# Side-chain substitutions in a minibinder against S-adenosylmethionine decarboxylase

The target was S-adenosylmethionine decarboxylase from Chitinophagaceae, an enzyme of polyamine biosynthesis. Its binding site consisted mainly of strands, with a few adjoining loop residues, and faced two helices of a 70-residue minibinder.

Target sequence, possibly a single domain: MPPVKYLPGTHIIASLETADIALLTTHEAFQQEINRLIASYDLHNLGAVYHNFSPAGFTAVICLSESHISIHTWPEFGKVNLDIYLSNYKRCNDGTVQAIYEALVTFFKARVLQHHNLNR

Starting binder: MKNMTPEEREEAKFAQRQYIADYTAFARLLRELLAKGKLSPEKQEHVKRIIAFFEEDVEYFKKVLRELEQ

This is the structural model for those sequences.
Amino acid sequence: MPPVKYLPGTHIIASLETADIALLTTHEAFQQEINRLIASYDLHNLGAVYHNFSPAGFTAVICLSESHISIHTWPEFGKVNLDIYLSNYKRCNDGTVQAIYEALVTFFKARVLQHHNLNR
Amino acid sequence: MKNMTPEEREEAKFAQRQYIADYTAFARLLRELLAKGKLSPEKQEHVKRIIAFFEEDVEYFKKVLRELEQ
Repeated sequence: MPPVKYLPGTHIIASLETADIALLTTHEAFQQEINRLIASYDLHNLGAVYHNFSPAGFTAVICLSESHISIHTWPEFGKVNLDIYLSNYKRCNDGTVQAIYEALVTFFKARVLQHHNLNR
Repeated sequence: MKNMTPEEREEAKFAQRQYIADYTAFARLLRELLAKGKLSPEKQEHVKRIIAFFEEDVEYFKKVLRELEQ
């Protein structure tokens, strides 16, 4: 009988590229989209920090009860670095991690430059 | 594969430097959240675990960068 705690959670680290630079400039549109996703998957936001860089670009860390989502944009290169981790300690979140990742790729109108799938 | 062209090696180094900067900033933002002193002890411990994840990732990216620089 394997303990549930031996089911490591899915951790996605990805770099994306997009031509839609407006989406990378400030965090407000991303903030609306990620809040929608968090609610639709019944995730619990414990606190988030958003920061707009001058003259453009943003970073954010969203702390969830079982995980985190973080992002850093580089408008000068058309790039987004994403980090999405959901623990499987209390429930299986593998499908949710993948669904949130795919929704963000779609939101940014992006193609994937690098994708790393880790188990932690 | 360890047969990188010079251009591929430079692109890989650039990517690692971006990751190091990004994950260092993620950890800093969370430390600012902790410093506000408004989180319950349970939430503070959760945030500290996330900081540890980011710092472990920074150390991994630094190791990869060092290998690329040799």

All structures and binding outcomes described here came from computational prediction rather than experiment. Each variant was compared with the parent sequence, meaning the best design up to that point.

## 1. p.Phe54Leu

Binder Phe54, in helix 2, packed against target Val61, His68 and Ser70. With leucine there, the design ranked worse. No reliable binding pose emerged, suggesting that a smaller, nonaromatic side chain covered this patch poorly.

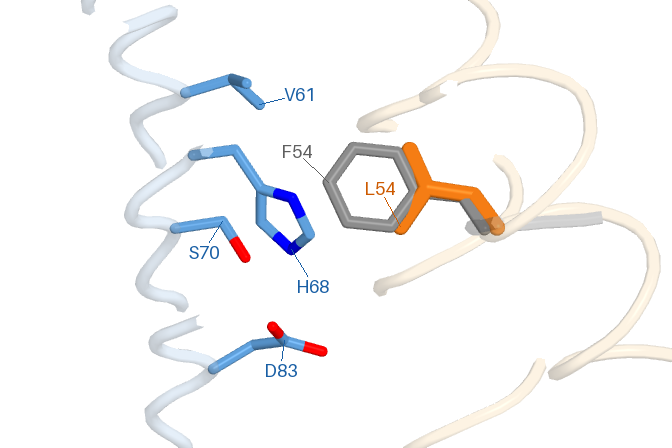
Variant p.Phe54Leu overlaid on the parent pose near target Val61, His68 and Ser70, with the old side chain gray, the new one orange and target residues blue. Dashes in these pictures mark polar contacts in a single prediction; only those that persist from model to model count as bonds in the text.

## 2. p.Phe54Ile

Isoleucine replaced the same binder ring beside target Val61, His68 and Ser70. The substitution was predicted to be harmful, and the binder's placement became uncertain. Hydrophobicity alone apparently could not replace phenylalanine's flat face.

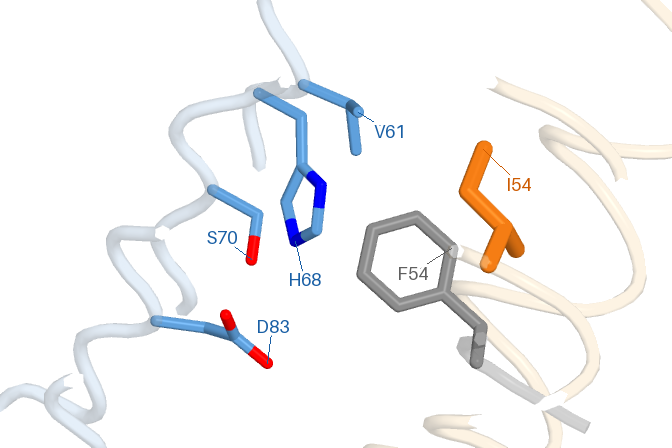
Substitution p.Phe54Ile beside target Val61, His68, Ser70 and Asp83.

## 3. p.Phe14Val

In helix 1, binder Phe14 rested on target loop residue Phe77. The valine variant ranked about the same and was not kept. Valine found no steady partner, while binder Phe53 gained packing on target His11. The Phe14 contact therefore seemed dispensable.

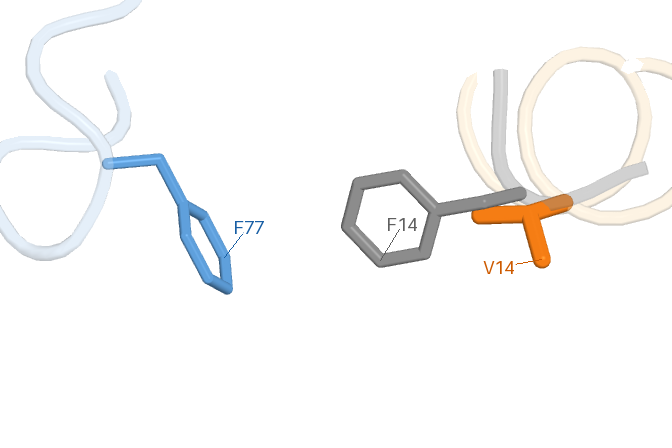
Substitution p.Phe14Val near target Phe77.

## 4. p.Ala25Asp/p.His46Tyr/p.Phe53Ser

Binder Ala25, in helix 1, had no steady contact. In helix 2, His46 lay against target Leu46 and Glu66 and hydrogen-bonded to the Leu64 backbone, while Phe53 packed on target Tyr85 and Arg120. This combination ranked better and became the parent sequence.

Binder Asp25 packed against and hydrogen-bonded to target His72. Tyr46 retained the packing of histidine but bonded to the backbone of target Glu66 and Ser67, and Ser53 only grazed target Arg120. Binder Ala21 gained contact with target Trp74, while binder Leu30 lost target Cys63. The new hydrogen bonds may have helped, but no substitution could be credited individually.

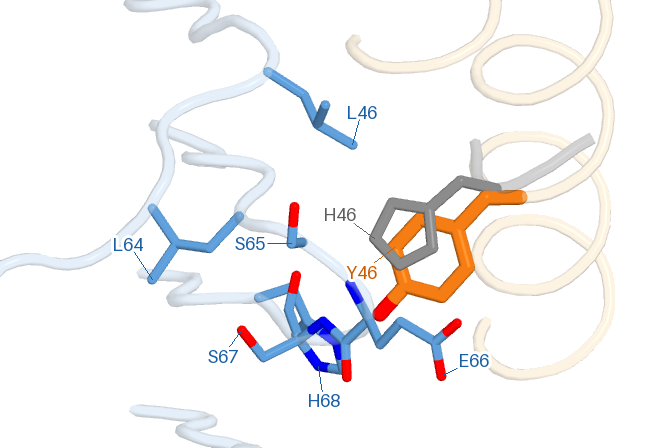
Substitution p.His46Tyr beside target Leu46 and the stretch from Leu64 to His68.

## 5. p.Asp22Glu/p.Leu29Met/p.Tyr46Met

In helix 1, binder Asp22 hydrogen-bonded to target His72, Trp74 and Asn81, and Leu29 covered target Val49, Thr59, Ala60 and Val61. Binder Tyr46 held the target's Leu46 and Glu66 region. The variant was predicted to bind far worse, with no dependable pose. Lengthening the aspartate could have misplaced its carboxylate, and methionine lacked tyrosine's hydroxyl, but the three effects were inseparable.

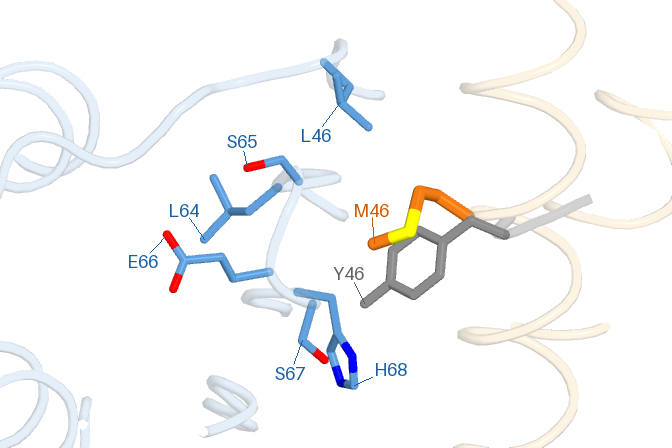
Substitution p.Tyr46Met near target Leu46, Leu64, Glu66 and Ser67.

## 6. p.Phe14Gly/p.Ala21Leu/p.Leu29Tyr

Along helix 1, binder Phe14 touched target Phe77, Ala21 touched Trp74, and Leu29 sat on the patch around Val49 and Val61. These substitutions together were markedly inferior by the score. The complex could not be modelled with confidence. Glycine may have destabilized the helix, or the larger residues may have crowded the interface.

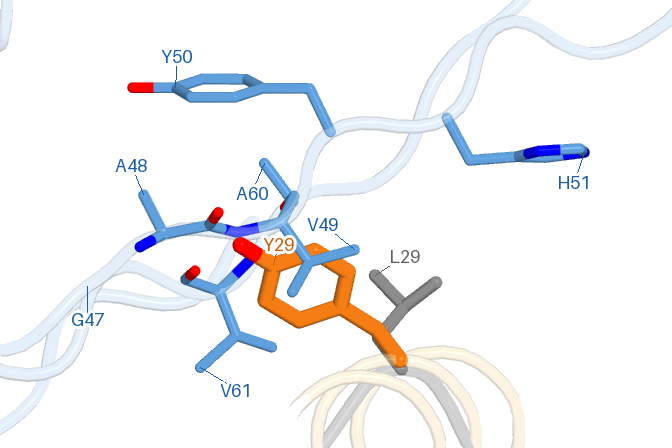
Substitution p.Leu29Tyr, overlaid on the parent pose, near target Val49, His51, Ala60 and Val61.

## 7. p.Phe54His

In the current parent sequence, binder Phe54 contacted target Val61 and His68. Histidine ranked far worse and yielded no trustworthy pose. A smaller, polar ring was evidently insufficient, perhaps because the valine needed a nonpolar partner.

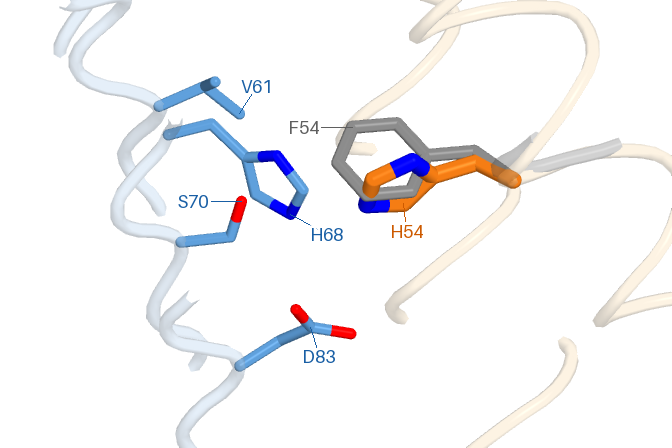
Substitution p.Phe54His, overlaid on the parent pose, near target Val61, His68 and Ser70.

## 8. p.Lys43Met

Binder Lys43, in helix 2, leaned on target Leu46. The methionine variant was predicted to bind worse. It still touched Leu46, although binder Asp22 lost its packing on target Trp74. These contacts offered no clear explanation.

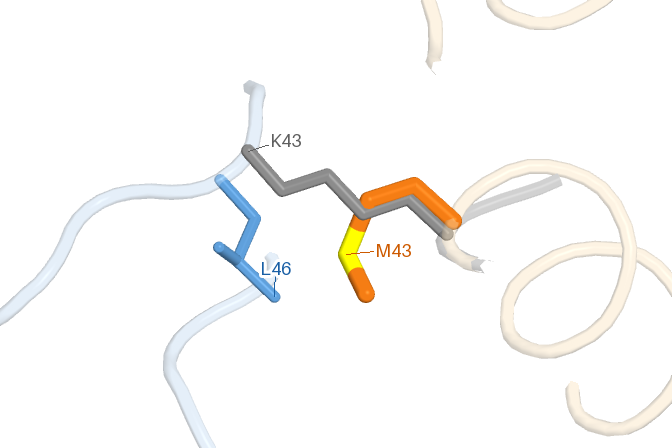
Substitution p.Lys43Met beside target Leu46.

## 9. p.Glu32Ser/p.Leu33Glu/p.Lys43Phe

Late in helix 1, binder Glu32 brushed target Val49, and Leu33 brushed Val49 and Cys63. Binder Lys43 lay on target Leu46. The variant was inferior by the score. Ser32 had no lasting contact, Glu33 packed on target Val49, and Phe43 reached target Leu46 and Cys63. A carboxylate against valine may have been costly, though losing the lysine could also have mattered.

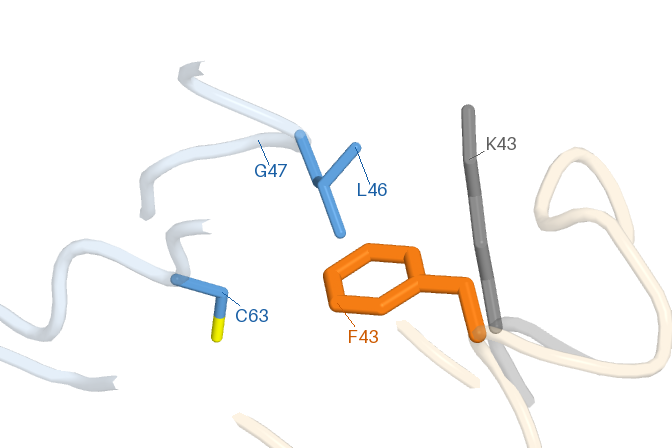
Substitution p.Lys43Phe near target Leu46, Gly47 and Cys63.

## 10. p.Leu30Ile

Binder Leu30, in helix 1, packed against target Val61. Isoleucine was predicted to be harmless, with no clear advantage, so leucine stayed. The new side chain touched both Val61 and Cys63, and the patch seemed to accept either isomer.

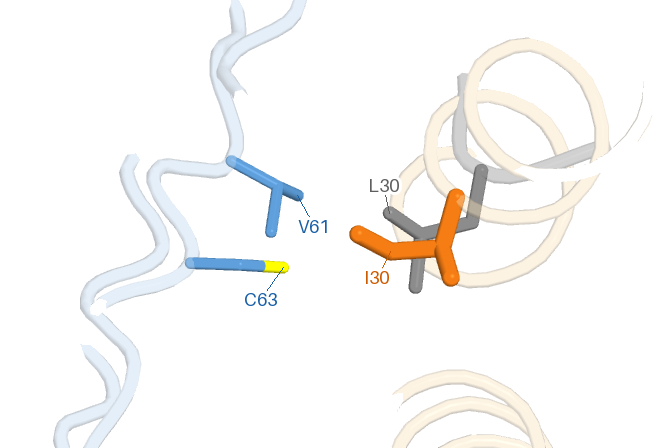
Substitution p.Leu30Ile beside target Val61 and Cys63.

## 11. p.Phe26His

Binder Phe26, midway along helix 1, spanned target Val61, Ser70, Ile71 and His72. The histidine variant ranked worse. It hydrogen-bonded to target Thr59, Ser70 and the Ile71 backbone, but packed only on Val61 and Ser70. Binder Leu30 regained target Cys63, while binder Asp25 and Tyr46 lost their bonds to target His72 and the Ser67 backbone, respectively. The new polar contacts probably failed to repay the lost packing and bonds.

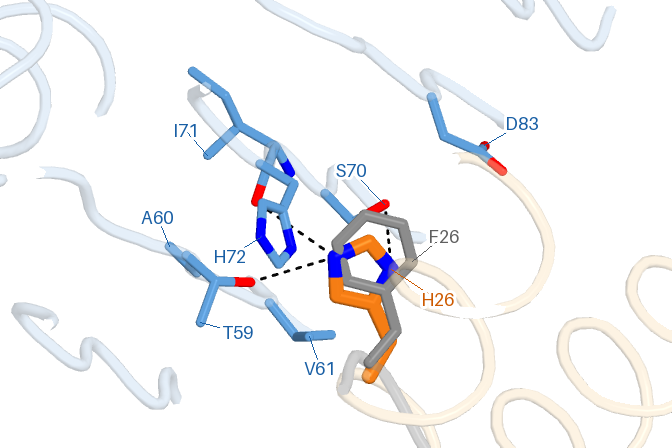
Substitution p.Phe26His among target Thr59, Val61, Ser70, Ile71 and His72.

## 12. p.Tyr19Leu/p.Phe26Leu/p.Leu30Ile

In helix 1, binder Tyr19 touched target Asn81 and hydrogen-bonded to Gln114. Binder Phe26 covered the strands around target Ser70, and Leu30 met Val61. The combination was predicted to be very harmful and gave no credible pose. Since isoleucine had been tolerated alone, removing one or both aromatic rings was the likelier cause.

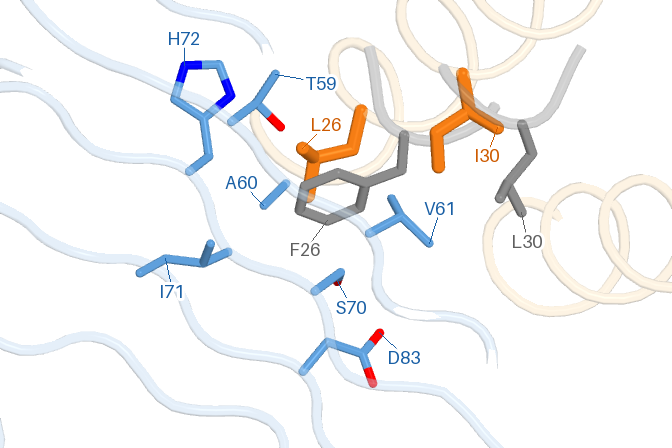
Substitutions p.Phe26Leu/p.Leu30Ile near target Val61, Ser70, Ile71 and His72.

## 13. p.Phe54Met

Flexible methionine replaced binder Phe54 against target Val61 and His68. This ranked far worse, leaving the binding mode unresolved. Together with leucine, isoleucine and histidine, it pointed to a need for a large, nonpolar ring.

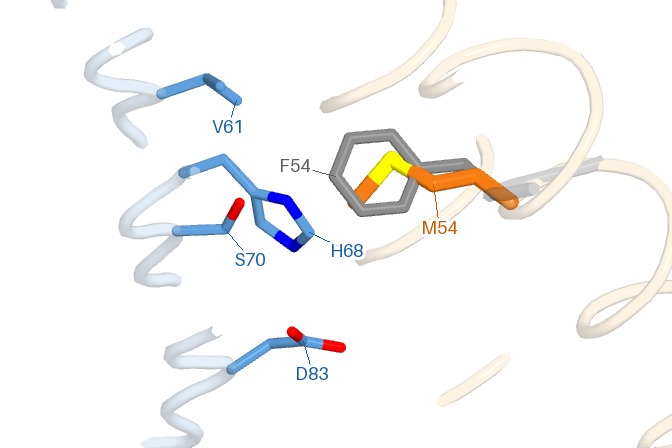
Substitution p.Phe54Met, overlaid on the parent pose, near target Val61, His68 and Ser70.

## 14. p.Gln18Leu

Binder Gln18, in helix 1, packed on target Trp74 and hydrogen-bonded to Lys79. Leucine was predicted to be helpful and entered the parent sequence. It kept the Trp74 contact without the hydrogen bond, while binder Asp22 and Ile50 lost packing on target Trp74 and His68, respectively. A helix-favoring, nonpolar side chain plausibly suited the indole better, and an exposed bond to lysine may have been worth little.

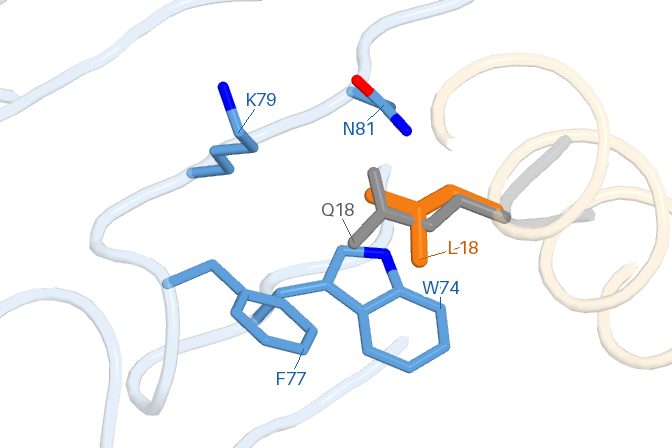
Substitution p.Gln18Leu near target Trp74, Phe77, Lys79 and Asn81.

## 15. p.Asp22Leu

Binder Asp22 formed hydrogen bonds with target His72, Trp74 and Asn81. With leucine, the design was predicted to bind much worse, and no convincing pose remained. Leucine's side chain could not accept those bonds, so it probably left the target's polar groups unsatisfied.

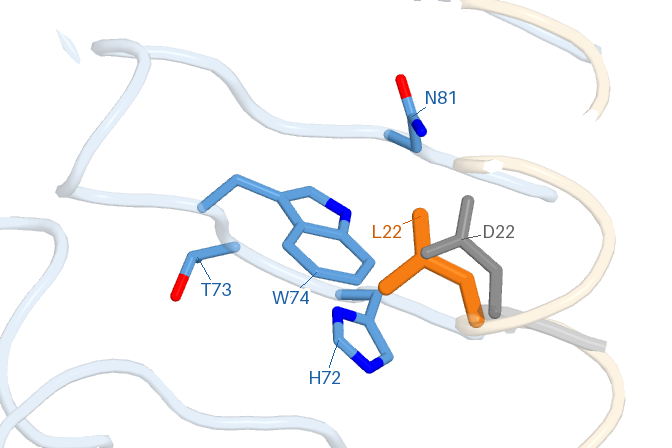
Substitution p.Asp22Leu, overlaid on the parent pose, near target His72, Trp74 and Asn81.

## 16. p.Phe26Arg

Arginine replaced the binder ring lying across target Val61, Ser70, Ile71 and His72. The result was far inferior by the score, with the binder's position uncertain. As with histidine, a polar side chain seemed ill suited here, and burying a charge probably added to the cost.

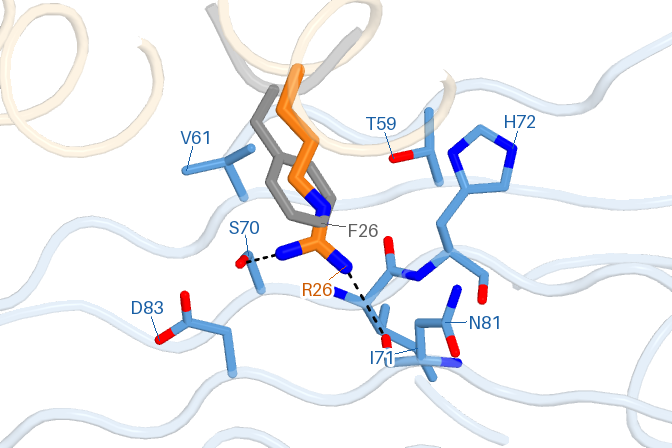
Substitution p.Phe26Arg near target Val61, Ser70, Ile71, His72 and Asp83.

## 17. p.Ala15Gln

Binder Ala15, in helix 1, had no persistent contact with the target. The glutamine variant ranked better and became the parent sequence. Gln15 made only glancing contact with target Ser15, Lys79, Asn81 and Gln114. A longer polar side chain may have complemented this polar edge, but such light contacts did not establish the cause.

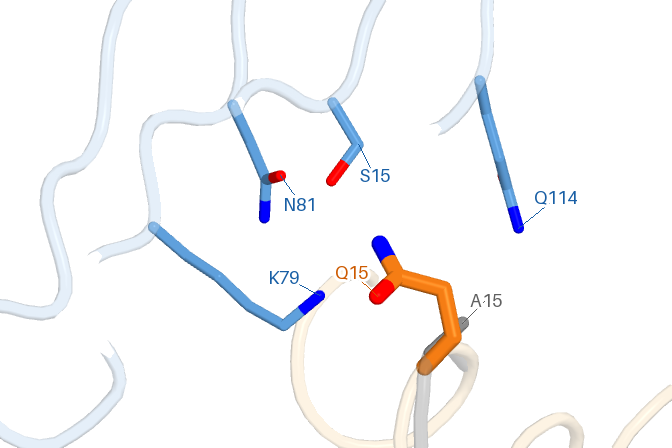
Substitution p.Ala15Gln near target Ser15, Lys79, Asn81 and Gln114.

## The final design and what the target favored

The best design carried p.Ala15Gln/p.Gln18Leu/p.Ala25Asp/p.His46Tyr/p.Phe53Ser. It ranked far better than the starting binder, and its interface was predicted with confidence.

Final binder: MKNMTPEEREEAKFQQRLYIADYTDFARLLRELLAKGKLSPEKQEYVKRIIASFEEDVEYFKKVLRELEQ

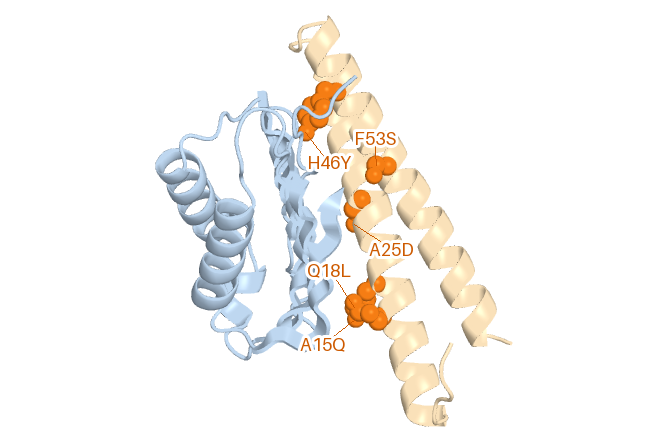
The final complex, with the target pale blue, the binder pale orange and side chains differing from the start as orange spheres.

The predictions favored phenylalanine at binder positions 26 and 54, over the target surface formed by Val61, His68, Ser70 and Ile71. Binder Leu29, Leu30 and Leu33 extended this nonpolar packing toward target Val49, with isoleucine also acceptable at position 30. Beside it, the predictions favored aspartate at binder position 22, bonded to target His72, Trp74 and Asn81. Binder Tyr19 and Tyr23 bonded to target Gln114 and Asp83, respectively, although neither was varied alone.

Around the rim, the preferred binder residues were leucine at position 18 against target Trp74, glutamine at 15 by the polar edge, and lysine at 43 against target Leu46. Binder Asp25 and Tyr46 supplied hydrogen bonds to target His72 and the backbone around Ser67, but were supported only as a set with Ser53. The ring at binder position 14 appeared optional.

The changes to avoid, by these predictions, were replacing either central phenylalanine with a polar or aliphatic residue and removing the carboxylate of binder Asp22. Extra hydrogen bonds or contacts did not by themselves make a better design.